The target is a YchJ family protein from Flavobacterium sp.

Target sequence: MNHTNPCPCGSHLTLEECCLPYIQYEAMVTTSEKLMRSRFTAFYLHDAEYLYKTTHVSQKKYTNKSDILTWAQQNIWQKLEILNSTENTVEFKAYYLDENKIQQIHHEKSTFILFQNHWFYVDGKFY

Starting binder sequence: GLSREEFLREFRRKFPEEYRRILGDDDDDDDPRERAARLLAAAAANHGASRELRELVADYQAQ

Backbone model:
């Protein structure tokens, strides 16, 4: 892994300076936007464990790491564009190449919740 | 928007492999509300895997 590359999340920091400490559990995520950025980077890195652990417990019974890993691995994640952030929501476009190598845009307004000082992804509205 | 029953029917018809993978083969005795919630949770976890799937979910969520 080249530590001088920009973070996949588009923050203009390097991966090591931006999302990697969150994904490695070395720093606490303090905002919903930082959680969204780190989750995109986790998709890029195929880190299904991070994605599962940052999913709110209300949704975990409907979700499993194998499905998350398959989805992350089937696509080539290109960039993240944050359109709007509030305390508990982030609207974004994620750009990726699908399994047929066709460029796709995932547009979602995601909802997050702060529970016991940790941010979790809950669900989202798809566009 | 789609009703819950329309969403479940269209999801099963259009994405039978994903439907079976998420809900299993013997889901008919599950509450329709819980089945829809499981499909939505799986879609959220995978961020609507394909454009056609995202459009189906978006149509259901429009209500």
């Amino acid at each position: 892994m080249n530590h001088t590359n920009p973070c996949p999340c588009g923050s203009h920091l390097t991966l090591e300076e931006c999302c990697l400490p969150y994904i490695q559990y070395e720093a606490m995520v303090t905002t919903s936007e930082k959680l969204m950025r780190s989750r995109f980077t986790a998709f890029y890195l195929h880190d299904a464990e991070y994605l599962y652990k940052t999913t709110h417990v209300s949704q975990k019974k409907y979700t499993n790491k194998s499905d998350i890993l398959t989805w992350a691995q089937q696509n080539i994640w290109q960039k993240l564009e944050i359109l709007n952030s509030t305390e508990n929501t982030v609207e974004f476009k994620a750009y990726y190449l699908d399994e047929n190598k066709i460029q796709q845009i995932h547009h979602e307004k995601s909802t997050f919740i702060l529970f016991q000082n940790h941010w979790f992804y809950v669900d989202g509205k798809f566009y | 928007g789609l009703s819950r029953e329309e969403f479940l029917r269209e999801f099963r018809r259009k994405f039978p492999e994903e439907y079976r993978r998420i809900l299993g083969d013997d889901d008919d005795d599950d509450d329709p509300r819980e089945r829809a919630a499981r499909l939505l949770a799986a879609a959220a976890a995978n961020h609507g895997a394909s454009r056609e799937l995202r459009e189906l979910v978006a149509d259901y969520q429009a209500q």

All structures and binding effects described here are computed predictions, not measurements.

## Variant 1

Binder Arg54, in helix 4, changes to Met. The starting design has no reliable pose, so the arginine has no identifiable partners. Compared with the start, predicted binding is judged about equivalent. The variant also lacks a settled pose, and the starting design remains the current lead.

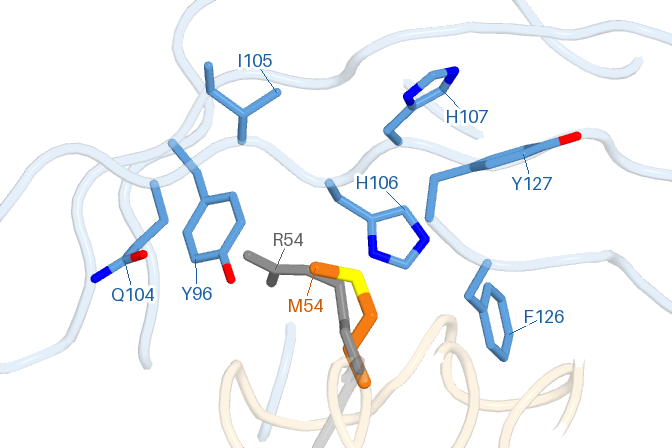
Arg54 to Met near target Tyr96, Gln104, His106 and Phe126, with the old side chain gray, the new one orange and target residues blue. Each close-up shows one of several predicted models, with close polar atoms joined by dashes; some don't hold up in repeat predictions, and the text doesn't count them.

## Variant 2

Binder Ala44, in helix 3 and likewise without defined contacts, changes to Ile. This variant is predicted to bind far more tightly and becomes the current lead. Ile44 rests against target Asp123, Gly124 and Phe126. The larger hydrophobic side chain probably anchors the binder by covering a strand surface that glycine leaves open.

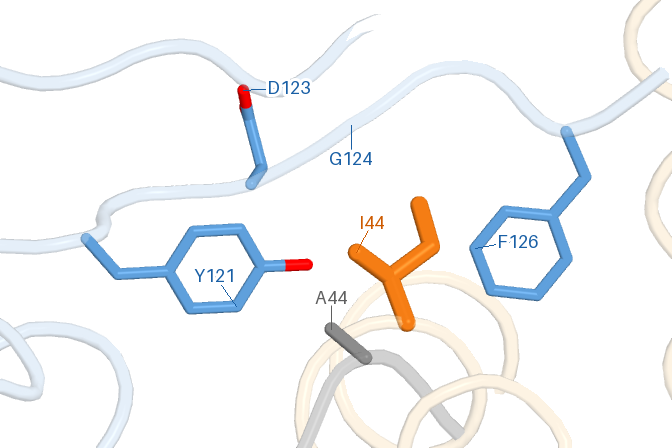
Ala44 to Ile, with target Tyr121, Asp123, Gly124 and Phe126.

## Variant 3

Helix 4 takes Arg54 to Ala and Ala58 to Leu. Arg54 hydrogen-bonds to target Tyr96 and Gln104 and lies against His106 and Phe126, while Ala58 touches target Phe126 and Tyr127. Modelled with the target, the variant is seemingly a much weaker binder. No dependable pose remains. Losing arginine's reach, crowding the aromatic rings with leucine, or both could be responsible.

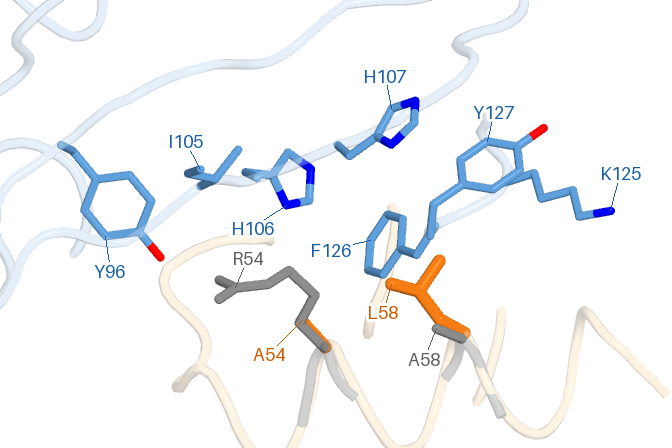
Arg54 to Ala and Ala58 to Leu, laid onto the earlier pose near target Tyr96, His106, Phe126 and Tyr127.

## Variant 4

Binder His47, a loop residue that contacts target Phe43 and Tyr121 and hydrogen-bonds to Glu108, changes to Gln. Against the current lead, the mutation diminishes predicted binding. The pose becomes uncertain. Glutamine can still form hydrogen bonds, but presumably cannot replace a flat ring among the target's aromatics.

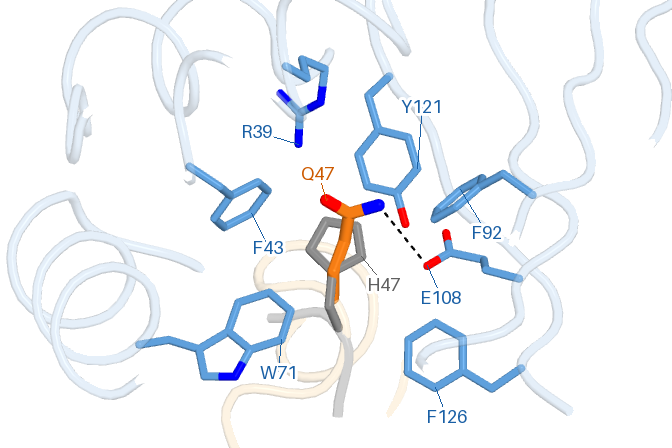
His47 to Gln, with target Phe43, Trp71, Glu108 and Tyr121.

## Variant 5

The mutations are Ala49 to Ser, Val57 to Ala and Gln61 to Lys. Loop residue Ala49 grazes target Trp71. In helix 4, Val57 touches target Phe126, and Gln61 hydrogen-bonds to the backbone of target Gly124 and Phe126 while lying along Lys125. Predicted binding is judged far worse, and the pose is no longer clear. Lysine cannot both donate and accept hydrogen bonds as glutamine does, and alanine offers less packing, though neither effect is isolated.

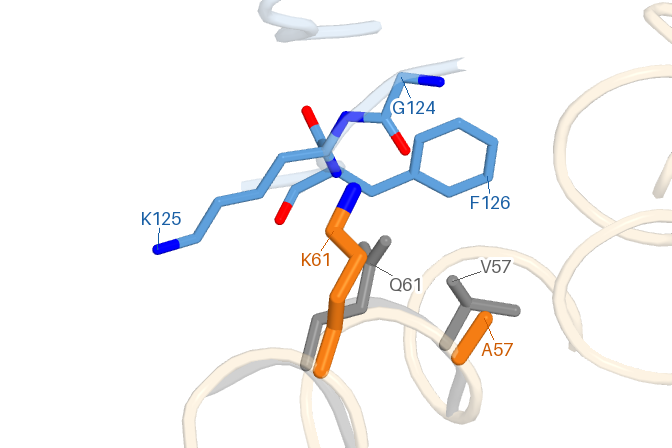
Gln61 to Lys and Val57 to Ala, laid onto the earlier pose beside target Gly124, Lys125 and Phe126.

## Variant 6

This variant combines Ala45 to Val, Arg54 to Met and Gln61 to Asn. Ala45, in helix 3, brushes target Gln59, Tyr62 and Thr63, while Arg54 and Gln61 hydrogen-bond to the target's strands. The variant is expected to bind much more loosely and has no reliable pose. Methionine lacks arginine's hydrogen-bond donors, and asparagine may be too short to reach the target backbone.

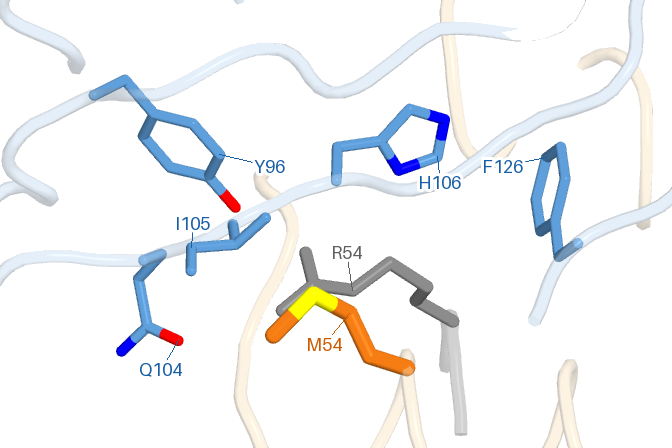
Arg54 to Met, with target Tyr96, Gln104, His106 and Phe126.

## Variant 7

The mutations are Arg21 to Gln, Ala49 to Gly and Gln61 to Leu. Arg21, in helix 2, just reaches target Asp67, Ala49 skims target Trp71, and Gln61 holds the target backbone. In the model, this is seemingly a far weaker binder, with no settled placement. Leucine cannot make Gln61's hydrogen bonds, a plausible cause, although the lost charge and more flexible loop may contribute.

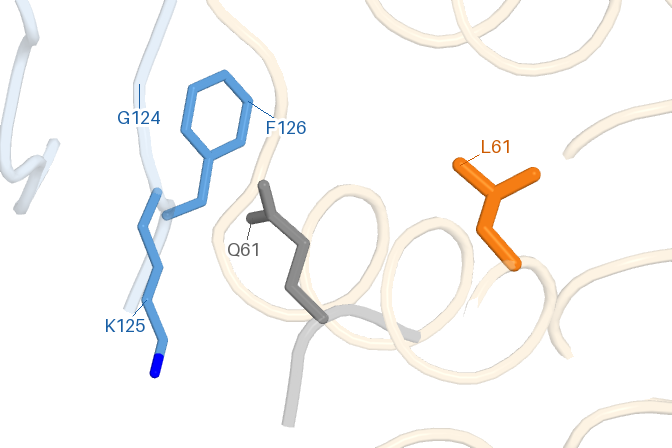
Gln61 to Leu, laid onto the earlier pose beside target Gly124, Lys125 and Phe126.

## Variant 8

The binder takes Ile44 to Arg, Asn46 to Phe and His47 to Phe. Ile44 covers target Asp123, Gly124 and Phe126; Asn46 hydrogen-bonds to target Thr63 and the Tyr62 backbone; His47 meets target Phe43, Tyr121 and Glu108. Together, the mutations reduce predicted binding.

The pose shifts. Arg44 touches target Asp123 and Phe126, and its backbone bonds to Tyr121. Phe46 meets target Phe43, Phe47 sits among target Phe40, Phe43, Trp77 and Ala94, and the Ala49 backbone bonds to target Tyr96. The added aromatic packing apparently does not repay the original contacts lost.

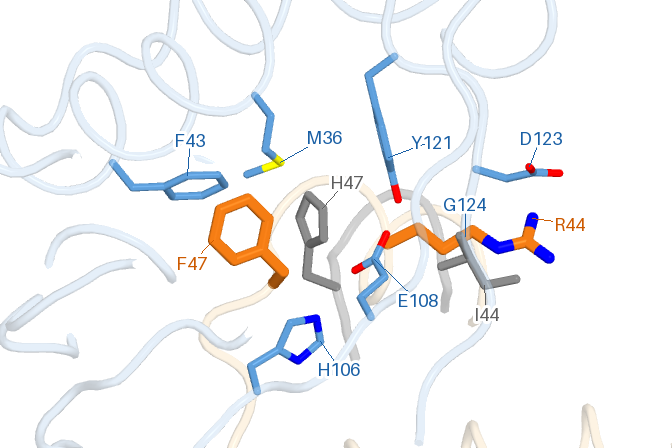
His47 to Phe and Ile44 to Arg, with target Phe43, Glu108, Tyr121 and Asp123.

## Variant 9

The mutations are Glu18 to Leu in helix 2 and Arg51 to Pro in helix 4. Glu18 has no lasting target contact, and Arg51 leans on target Gln104. Predicted binding is judged better, and the variant becomes the current lead. Leu18 stays clear of the target, Pro51 keeps the Gln104 contact, and His47 gains a hydrogen bond to target Arg39. Proline may steady the start of helix 4, but either mutation could account for the gain.

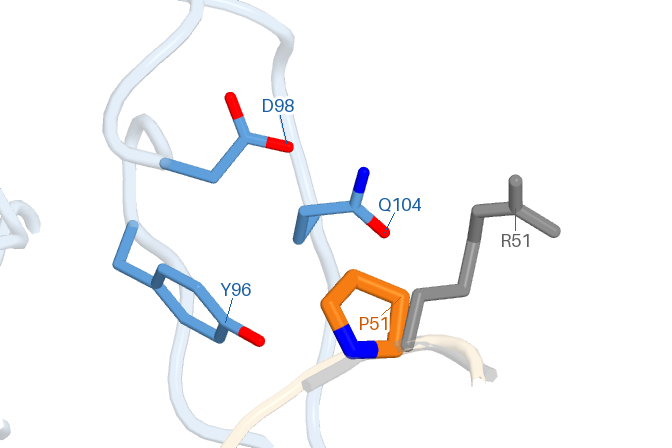
Arg51 to Pro, with target Tyr96, Asp98 and Gln104.

## Variant 10

Here the mutations are Ala45 to Ser and Gln61 to Glu. Ala45 lightly touches target Gln59, and Gln61 bonds to the backbone of target Gly124 and Phe126. The variant is predicted to bind far more loosely and loses its defined pose. Glutamate has glutamine's shape but cannot donate to a backbone carbonyl, which may matter more than the small change at 45.

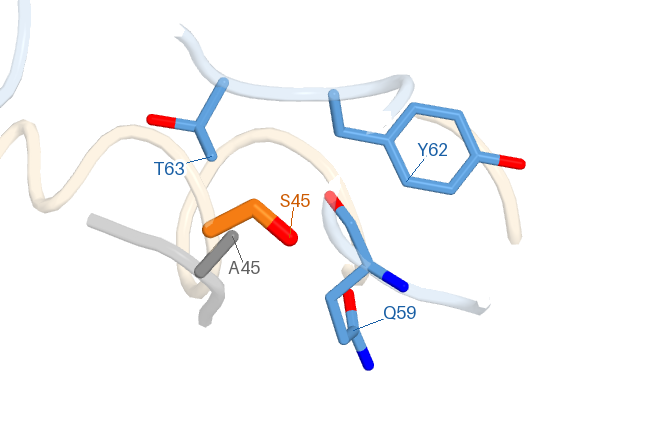
Ala45 to Ser, laid onto the earlier pose near target Gln59, Tyr62 and Thr63.

## Variant 11

This variant carries Ala42 to Pro, Ala49 to Ser and Pro51 to Phe. Ala42 sits against target Tyr62, Ala49 grazes target Trp71, and Pro51 touches target Gln104. The modelled variant appears to be a much weaker binder, without a trustworthy pose. Proline within helix 3 could distort the segment carrying Ile44 and Asn46, though the other mutations may share the blame.

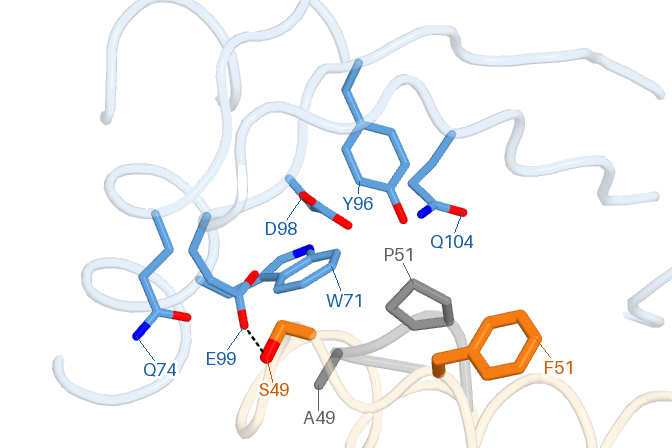
Pro51 to Phe and Ala49 to Ser, with target Trp71, Tyr96, Asp98 and Gln104.

## Variant 12

Helix 4 takes Pro51 to Glu, Val57 to Thr and Gln61 to Tyr. These residues contact target Gln104, Phe126 and the Gly124 to Phe126 stretch, respectively. Against the current lead, predicted binding falls sharply, and no clear pose emerges. Tyrosine probably cannot reproduce the amide's backbone bonds, and threonine puts a polar group against a hydrophobic ring.

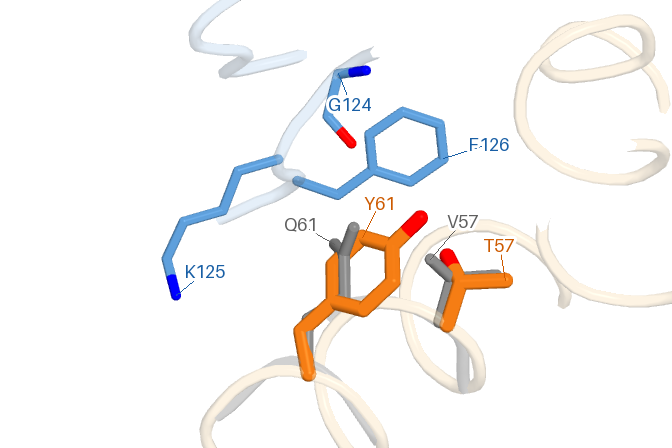
Gln61 to Tyr and Val57 to Thr, laid onto the earlier pose beside target Gly124, Lys125 and Phe126.

## Variant 13

The mutations are Asn46 to Val and Gln61 to Leu. Asn46 hydrogen-bonds to target Thr63, and Gln61 to the target backbone. Predicted binding is judged far worse, with the binder's placement unresolved. Neither new side chain can hydrogen-bond, so both helices 3 and 4 likely lose a polar anchor.

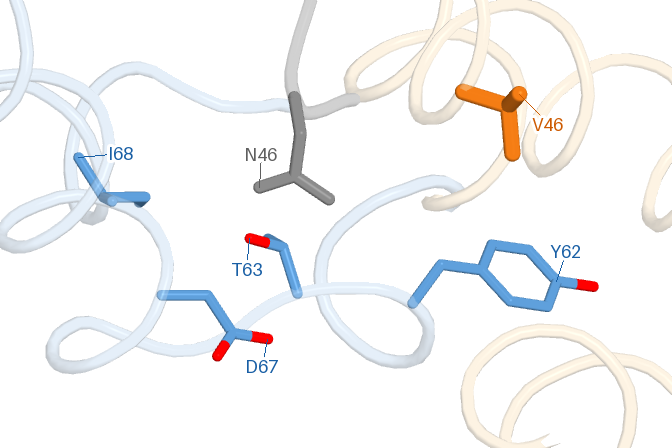
Asn46 to Val, laid onto the earlier pose near target Tyr62, Thr63 and Asp67.

## Variant 14

The binder takes Ala49 to Leu and Asp59 to Arg. Ala49 only skims target Trp71, and Asp59, in helix 4, has no stable partner on the target. The variant is expected to bind about as tightly as the current lead, which is kept. Leu49 now presses on Trp71, Arg59 remains free, and Arg54 gains a bond to the target Tyr127 backbone. Leucine evidently fits, but the added contacts bring no net gain.

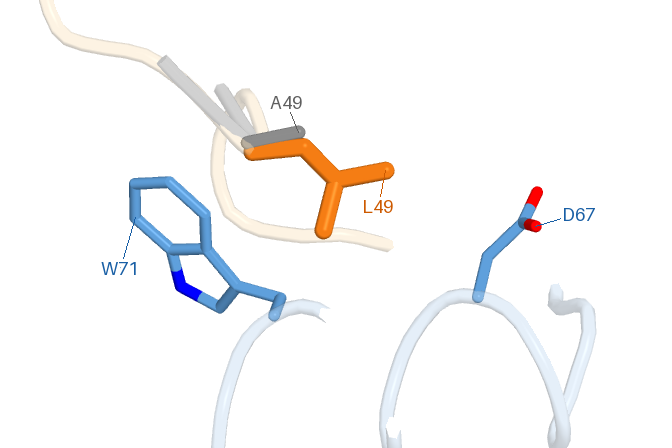
Ala49 to Leu, with target Asp67 and Trp71.

## Variant 15

The mutations are Ala41 to Thr, Asn46 to Trp and Ala58 to Ile. Ala41 touches target Tyr62, Asn46 bonds to target Thr63, and Ala58 meets target Phe126 and Tyr127. In the model, this is seemingly a weaker binder. Thr41 adds target Gln59, Ile58 keeps its partners, and Trp46 trades Thr63 for packing on target Trp71. His47 also loses its bond to target Arg39. The extra bulk may not compensate for the missing hydrogen bonds.

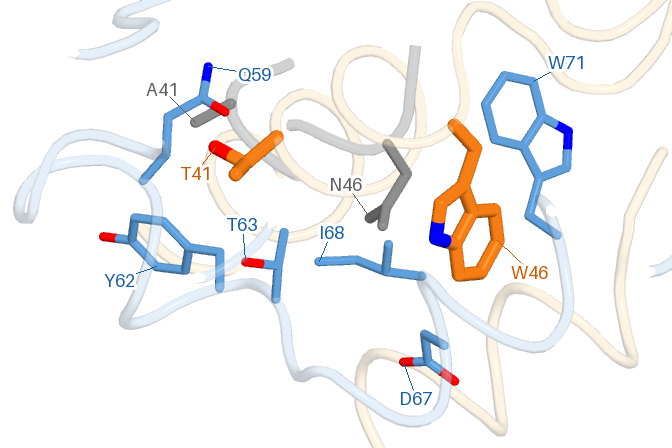
Asn46 to Trp and Ala41 to Thr, with target Gln59, Tyr62, Thr63 and Trp71.

## Variant 16

This variant has Asp30 to Leu in a loop, plus Arg33 to Glu and Arg35 to Lys in helix 3. None of these residues consistently touches the target. Predicted binding is essentially unchanged, and the current lead stays. The replacements also lie off the interface, which probably explains the tolerance.

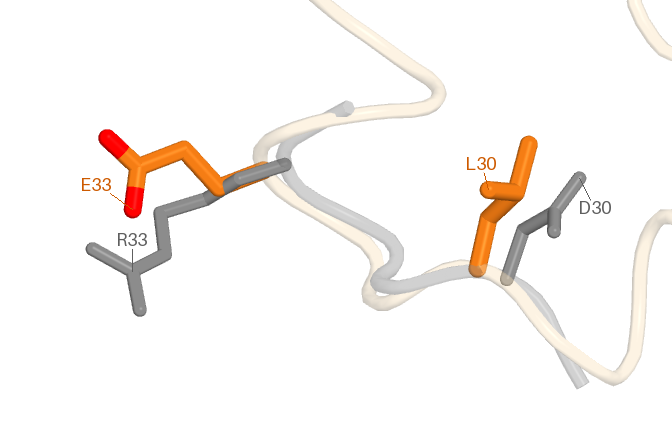
Asp30 to Leu and Arg33 to Glu, with no target residue close enough to draw.

## Variant 17

Binder Asn46, hydrogen-bonded to target Thr63, changes to Ala. Predicted binding is judged worse. Ala46 only brushes target Trp71, and while Ala49 settles onto that ring, Ile44 loses contact with target Gly124. This lone mutation suggests that the asparagine's hydrogen bond helps seat helix 3, consistent with the other replacements at 46.

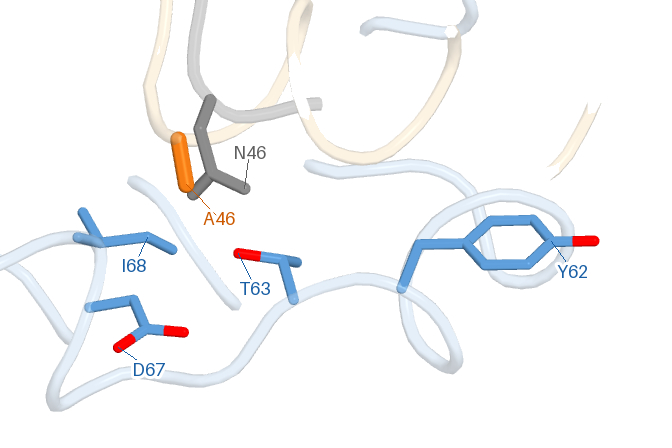
Asn46 to Ala, with target Tyr62, Thr63, Asp67 and Ile68.

## Variant 18

The mutations are Leu8 to Ala in helix 1, with Phe15 to Asn and Asp31 to Ser in loops. None has a persistent target contact. The variant is predicted to bind more tightly and becomes the current lead. The new residues also stay off the target. Arg54 gains a bond to the target Tyr127 backbone, while hydrogen bonds disappear from the Ile44 backbone to target Tyr121 and from His47 to target Arg39 and Glu108. These contacts do not explain the improvement.

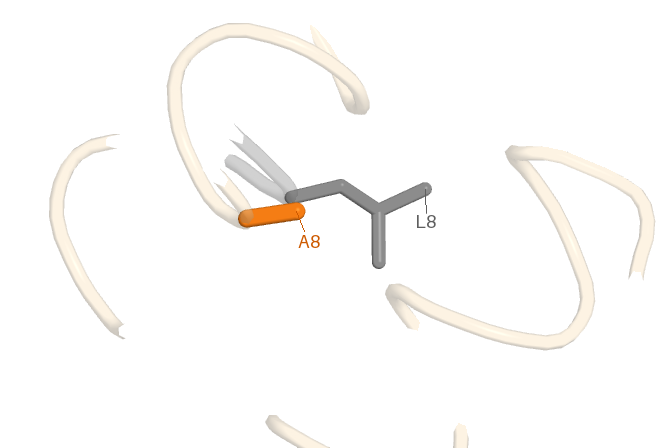
Leu8 to Ala, with no target residue close enough to draw.

## Variant 19

The binder takes Arg21 to Glu and Pro51 to Glu. Arg21 forms a salt bridge with target Asp67, and Pro51 rests on target Asp98 and Gln104. The modelled variant appears to be a far weaker binder and has no dependable pose. Each mutation puts a negative charge near a target aspartate, so repulsion at either site is plausible.

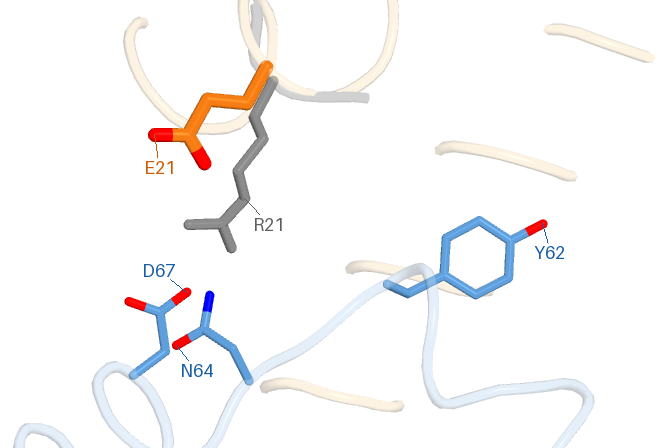
Arg21 to Glu, laid onto the earlier pose near target Tyr62, Asn64 and Asp67.

## The overall lead

Variant 18 is the best design, with a confidently modelled interface and far better predicted binding than the start. It carries Leu8 to Ala, Phe15 to Asn, Glu18 to Leu, Asp31 to Ser, Ala44 to Ile and Arg51 to Pro.

Final binder sequence: GLSREEFAREFRRKNPELYRRILGDDDDDDSPRERAARLLAAAIANHGASPELRELVADYQAQ

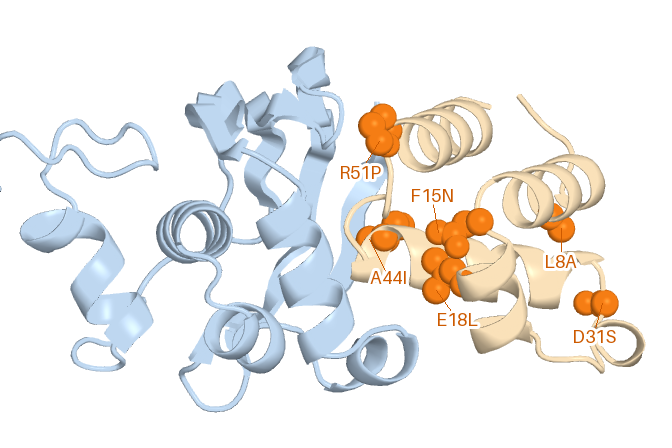
The final complex, with the target pale blue, the binder pale orange and side chains that differ from the start as orange spheres.

## What the target wants

The predictions favor a hydrophobic anchor, Ile44, against target Asp123, Gly124 and Phe126, with binder Val57 and Ala58 also covering Phe126. Single mutations further support Asn46, whose amide bonds to target Tyr62 and Thr63, and the ring of His47 among target Phe43, Trp71 and Tyr121.

Evidence from combined mutations favors Gln61 and Arg54, long polar side chains that reach the backbone of the target's final residues. Every variant replacing Gln61 has much weaker predicted binding. In the final model, binder Arg21 pairs with target Asp67, Pro51 rests on target Asp98 and Gln104, and binder Ile22, Ala41 and Ala42 pack around target Tyr62.

The predictions argue against trading the hydrogen bonds at 46, 54 or 61 for hydrophobic bulk and, more tentatively, against proline within helix 3 or acidic side chains facing target Asp67 and Asp98.